Side-chain edits in a minibinder against a DUF7674 protein

The target was a DUF7674 domain-containing protein from Oxalobacteraceae, and the sequence used may represent just one domain of it.

Target sequence: MIHMEEMRQLLCRTYPGLRDRVVASADEWIGEDGEFIAQAWLSQLCTLVQQRFLQGDYEQSAALFDLVERLLDEGDDRVKAAIATGFIEGLQHQQEVDPVLWQPLLGSSATAHLKAMNNFYGIDA

The site spanned several helices and an acidic loop, and was addressed by a 76-residue minibinder with three strands and two helices.

Starting binder sequence: MFAQVLVRLRSGRHVFVEAKAESQQQYFELLATMRELARNNSFDTKEDVRRKFEEVLRELFGEKVVRSMRVILLRR

Here is the predicted structure of the unmutated complex.
């Protein structure tokens, strides 16, 4: 079972520059009581990934998306929710890049989540 | 699974709201409702968000969902 702190460490180790980018934006994902809000933090990761794709930088992307799949499978309920709503749904919601760039990188759990969401909302992919 | 949303206050600050669903179907229903509340209302404070979400979620999903709810004001 992967909890919040391990998720943060794995993601920062796997995707270069994430730690520095996230430190610069700290107030965007910390609650007034000091609580870490993973959904907000993962939304920043989603933005970073898309910015790098726009620059033609795909380095570490396969490893990142494999870790995302692992977090969906092995994460606790809050880790799973944050990954699903902050990162996976964020890729589709933010739409800074053509989906053809990231859809092939999704594992089966991530793909199933997006398909279920699209079916519920009546959204064609 | 937890349905989670960020709600923007009139000040520009954000409030994080989550509530626990008991099934995948309820998860999407809960999330859709929470997103609609965030989009269709104007809120000044965290307490305004809490009151409105509690009112609507209690009516549509019941007390168990409301008891699972967390409302957290972000520093930004």
């Amino acid at each position: 079972m992967i909890h919040m702190e391990e998720m943060r460490q794995l993601l920062c180790r796997t995707y270069p520059g994430l730690r520095d980018r996230v430190v610069a934006s700290a107030d965007e994902w910390i609650g007034e009581d000091g609580e870490f809000i993973a959904q907000a933090w993962l939304s920043q990761l989603c933005t970073l990934v898309q910015q790098r794709f726009l620059q033609g930088d795909y380095e570490q992307s396969a490893a990142l998306f494999d870790l995302v799949e692992r977090l969906l499978d092995e994460g606790d309920d809050r880790v799973k929710a944050a990954i699903a709503t902050g990162f996976i749904e964020g890729l589709q919601h933010q739409q800074e890049v053509d989906p053809v760039l990231w859809q092939p990188l999704l594992g089966s759990s991530a793909t199933a989540h997006l398909k279920a969401m699209n079916n519920f909302y009546g959204i064609d992919a | 699974m937890f349905a989670q949303v960020l709600v923007r206050l009139r000040s520009g600050r954000h409030v994080f709201v989550e509530a626990k669903a008991e099934s995948q179907q309820q998860y999407f229903e809960l999330l859709a409702t929470m997103r609609e509340l965030a989009r269709n209302n104007s809120f000044d404070t965290k307490e305004d968000v809490r009151r409105k979400f509690e009112e609507v979620l209690r009516e549509l999903f019941g007390e168990k969902v409301v008891r699972s709810m967390r409302v957290i004001l972000l520093r930004r």

The binder's strands and tail faced the target's loop region, from Glu28 to Ala40, and the helical stretch carrying Asp77, Arg78 and Ala81. Its first helix lay across the target surface running from Thr85 and Glu89 to Phe120 and Tyr121. All structures and binding effects described here were computed, so they are predictions and not measurements. Edits always refer to binder positions.

1. Phe16Tyr added a hydroxyl to a ring on the second strand that rested against target Ile37. Predicted binding was essentially unchanged, and the starting design was retained. Tyrosine kept the Ile37 contact, suggesting that the shared ring did the work and the hydroxyl added little.

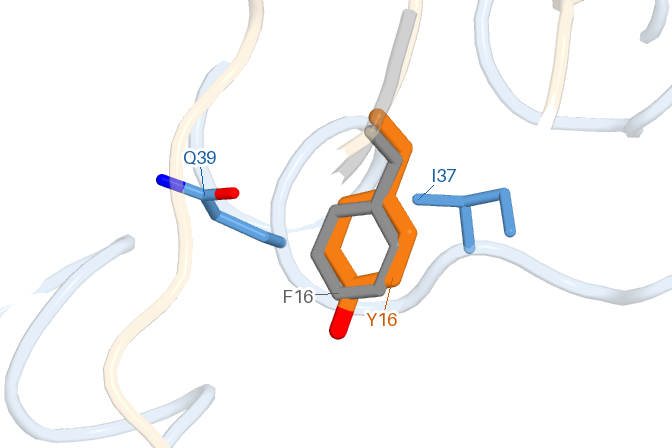
Phe16Tyr is shown near target Ile37 and Gln39, with the old side chain in gray, the new one in orange and target residues in blue. Only one of the repeated predictions is pictured each time, with dashes for its possible hydrogen bonds; a bond that most other predictions lack is treated as absent in the text.

2. Arg75Leu changed a tail residue that touched target Asp27 and Ile30 and hydrogen-bonded to the backbones of Ile30 and Gly31. The mutant was level with the start by the score and was set aside. Leucine gave up Asp27 and Gly31 and met target Glu32, while binder Arg76 lost its backbone bond to Asp27. The main-chain pairing with Ile30 survived, which may explain the tolerance.

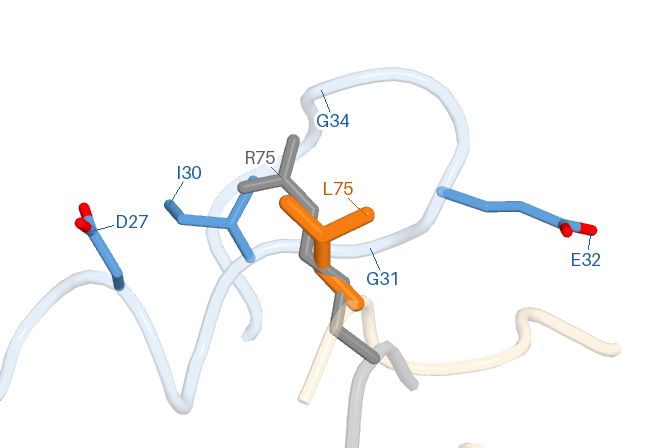
Arg75Leu is shown with target Asp27, Ile30, Gly31, Glu32 and Gly34.

3. Glu18Leu replaced a second-strand carboxylate that formed a salt bridge with target Arg78. The modelled interface deteriorated sharply, and the edit was dropped. The binder could not be placed reliably on the target, leaving no new contacts to interpret, but loss of the charge pair was the likely cause.

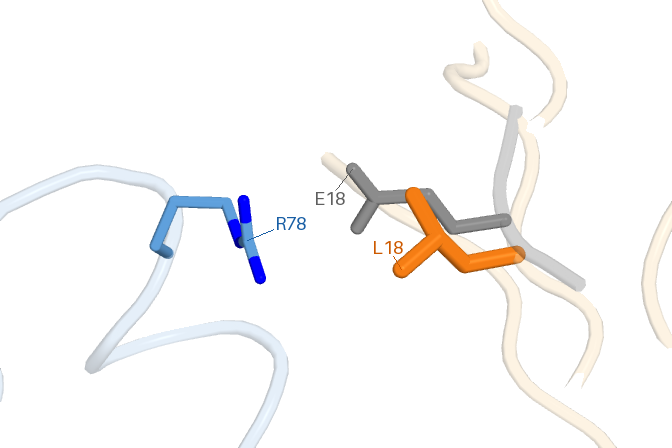
Glu18Leu is shown with target Arg78.

4. Glu29Phe put an aromatic ring on the first helix, where glutamate leaned against target Phe120. Predicted affinity hardly moved, so the edit was not kept. Phenylalanine touched the same residue, and pairing the two rings apparently offered no more than glutamate already provided.

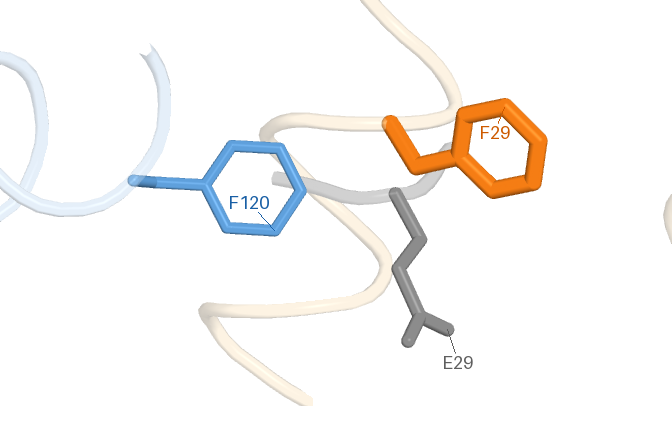
Glu29Phe is shown beside target Phe120.

5. Leu31Gln altered a first-helix residue that only grazed target Glu89 and Tyr121. The modelled interface improved, and this mutant became the best design so far. Glutamine itself made only glancing contact with target Thr85, Glu89 and Tyr121, but binder Gln4 now reached Thr85 and binder Ile72 reached target Gly31. An amide may suit this partly polar patch better than a hydrocarbon, letting the surrounding interface settle.

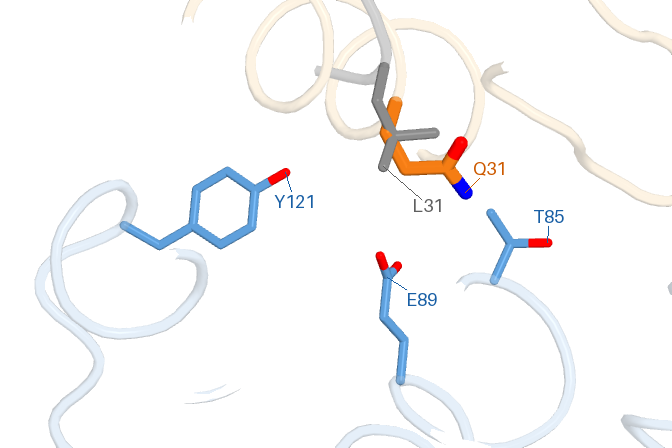
Leu31Gln is shown with target Thr85, Glu89 and Tyr121.

6. Lys52Leu changed a second-helix residue that had no persistent contact with the target. Predicted binding matched that of the Leu31Gln design, which stayed in place. Leucine did not engage the target either, consistent with a position outside the interface.

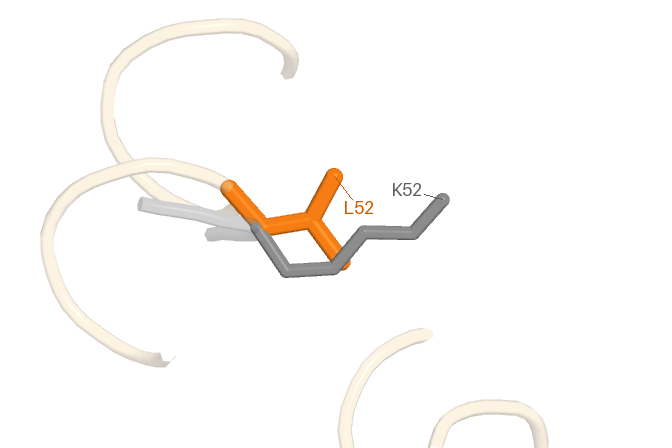
Lys52Leu is shown with no target residue near enough to draw.

7. Glu18Asp shortened the side chain paired with target Arg78 while preserving its charge. Predicted affinity fell, and glutamate was retained. Aspartate still formed the salt bridge, but binder Gln4 lost target Thr85, binder Met1 met target Ala81, and binder Arg70 came up against the like-charged Arg78. The shorter reach may have required a less favorable seating of the sheet.

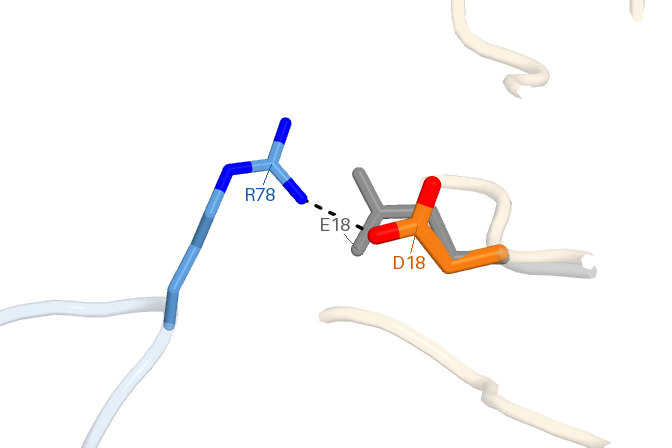
Glu18Asp is shown beside target Arg78.

8. Glu18Leu, now made with Gln31 present, again removed the acidic partner of target Arg78. This mutant was far inferior by the score and was discarded. Leucine lay against the arginine but could not balance its charge, and new hydrogen bonds from binder Gln4 and Tyr27 did not compensate. Together with the aspartate result, this suggested that both charge and length mattered.

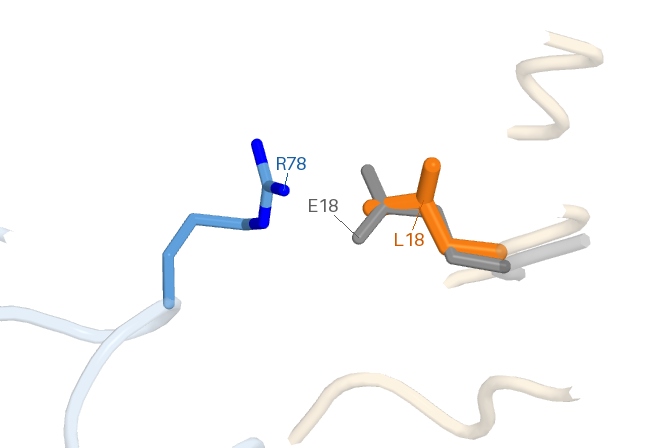
Glu18Leu is shown next to target Arg78.

9. Leu74Trp enlarged a tail residue nestled against target Trp29 and Ile37. The edit was predicted to diminish binding and was not carried forward. Tryptophan kept both neighbors, reached target Ala40 and hydrogen-bonded to the backbone of target Glu28, while binder Lys20 gained a salt bridge to target Asp77. These added contacts did not explain the result, although the bulky indole may have been awkward to accommodate.

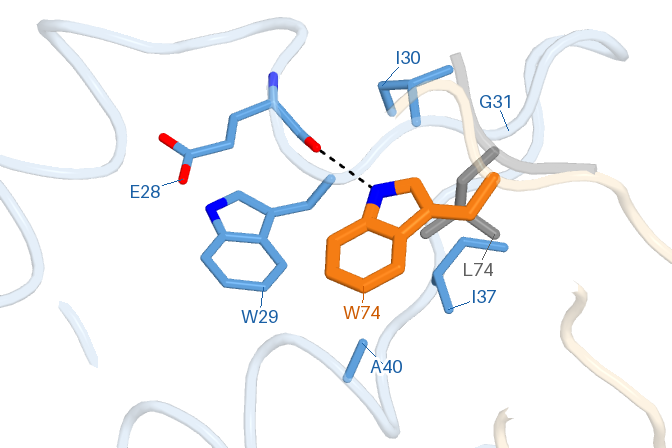
Leu74Trp is shown among target Glu28, Trp29, Ile30, Gly31, Ile37 and Ala40.

10. Arg35Tyr replaced a first-helix arginine that, in the best design so far, lay against target His93 and hydrogen-bonded to it. The modelled interface neither improved nor deteriorated appreciably, and arginine stayed. Tyrosine reproduced both interactions, which probably made the exchange an even one. A new hydrogen bond between binder Gln31 and target Glu89 brought no evident benefit.

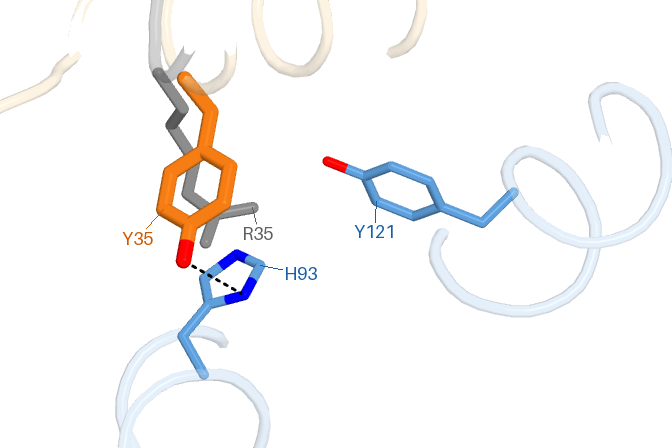
Arg35Tyr is shown with target His93 and Tyr121.

11. Arg35Gln put a shorter, neutral side chain in place of that same partner of target His93. Predicted affinity held steady, and the edit was left out. Glutamine only brushed the histidine, so the close contact made by arginine and tyrosine seemed to contribute little.

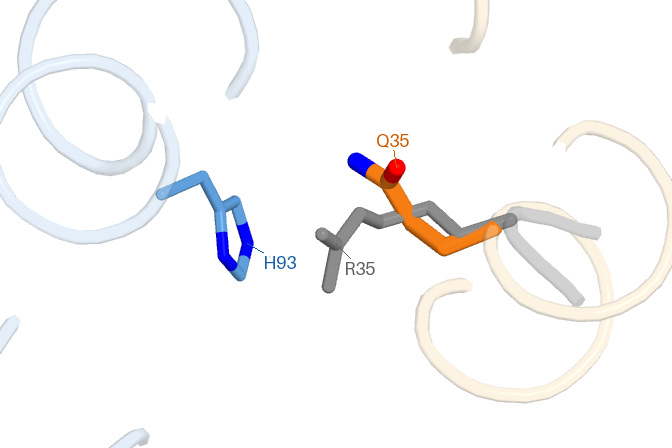
Arg35Gln is shown beside target His93.

12. Phe2Met exchanged a first-strand ring lying against target Asp77 and Arg78 for a flexible side chain. By the score, the mutant was comparable to the best design so far and did not replace it. Methionine kept both contacts and added target Ala81, suggesting that either nonpolar group could cover this surface.

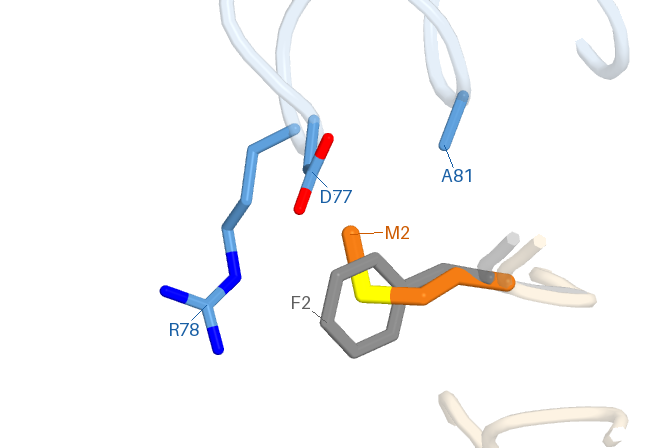
Phe2Met is shown with target Asp77, Arg78 and Ala81.

13. Leu6Asn introduced a polar group on the first strand, where leucine touched target Ala40. Predicted binding was about the same, and leucine was kept. Asparagine merely skimmed target Gln39 and Ala40, which implied that the original hydrophobic contact was a minor one.

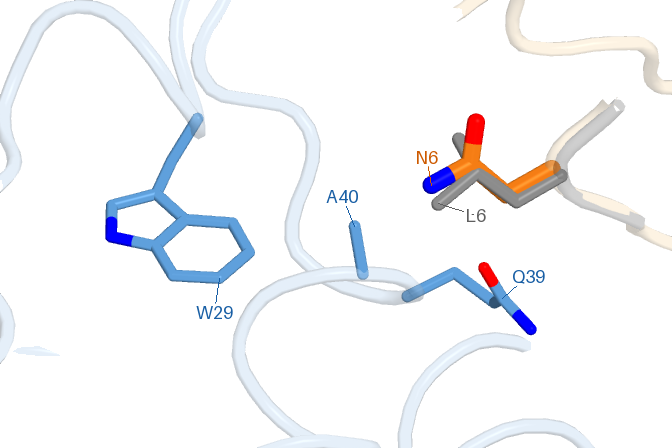
Leu6Asn is shown with target Trp29, Gln39 and Ala40.

14. Lys20Pro changed a second-strand residue with no lasting target contact. Predicted affinity rose, making Leu31Gln + Lys20Pro the best design so far. Proline had no regular partner on the target either, but binder Gln4 gained a backbone hydrogen bond with target Gln39, and binder Glu18 now nestled against target Arg78. The effect was presumably indirect, since proline restricts the backbone and may have held the nearby strands in a more suitable shape.

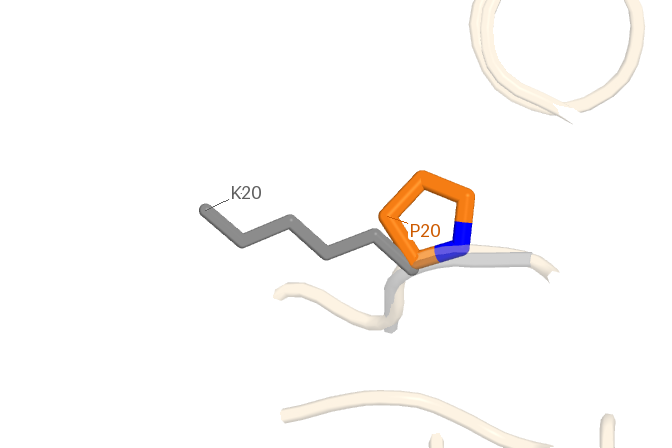
Lys20Pro is shown without target residues, as none lies close enough to draw.

15. Glu29Gln removed the charge from the first-helix residue resting on target Phe120. The edit had no clear effect on predicted binding and was not adopted. Glutamine maintained that contact, although binder Ala32 lost its own with Phe120. With glutamate, phenylalanine and glutamine all faring alike, the position appeared permissive.

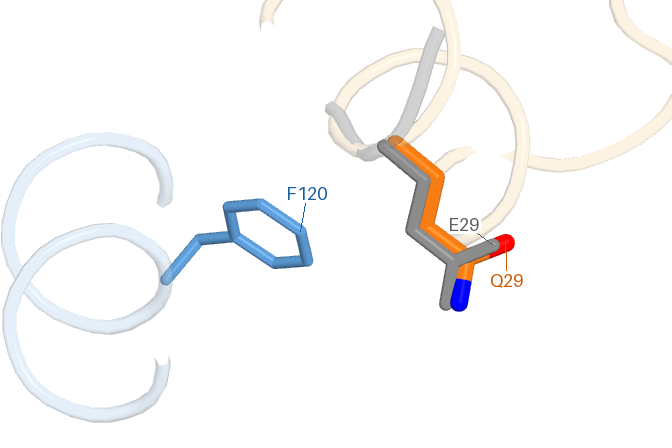
Glu29Gln is shown beside target Phe120.

16. Arg70Met neutralized a third-strand residue that formed a salt bridge with target Glu35 but also sat near the positive charge of target Arg78. Predicted binding was weaker, so arginine remained. Methionine lost the bridge and scarcely reached Arg78. Binder Gln4 also lost its hydrogen bond to the backbone of target Ala82, and binder Gln31 drew away from target Thr85, though binder Ile72 and Arg76 picked up contacts. The attraction to Glu35 probably outweighed any repulsion from Arg78.

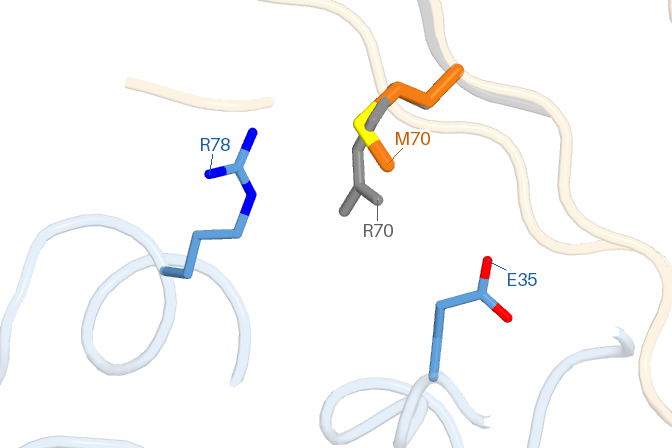
Arg70Met is shown with target Glu35 and Arg78.

The best design overall was Leu31Gln + Lys20Pro. It was far superior to the start by the score, and its interface was modelled with confidence.

Final binder sequence: MFAQVLVRLRSGRHVFVEAPAESQQQYFELQATMRELARNNSFDTKEDVRRKFEEVLRELFGEKVVRSMRVILLRR

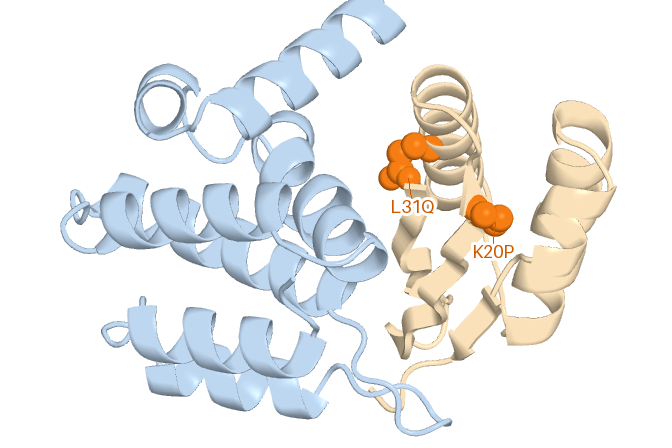
The final complex is shown with the target in pale blue, the binder in pale orange and the side chains that differ from the start as orange spheres.

For this target, the predictions favored a binder sheet with well-placed charges: glutamate at position 18 for target Arg78, and arginine at 70 for target Glu35. They also favored polar glutamine over leucine at 31, beside target Thr85, proline at 20, and leucine over tryptophan at 74, against target Trp29 and Ile37.

In the final model, binder Tyr27 hydrogen-bonded to target Glu89, binder Phe28 lay against target His113, Ala116, Met117 and Phe120, and binder Gln4 linked target Gln39 with the helix bearing Ala81 and Thr85. The main chain at binder positions 73 and 75 paired with the target loop. Positions 4, 27, 28 and 73 were never edited, so their importance rested on the structure alone.

The substitutions tried at binder positions 2, 6, 16, 29, 35, 52 and 75 made little predicted difference. The predictions argued against shortening or removing the acid at 18, removing the positive charge at 70, and placing a bulky indole at 74, even when such edits added contacts.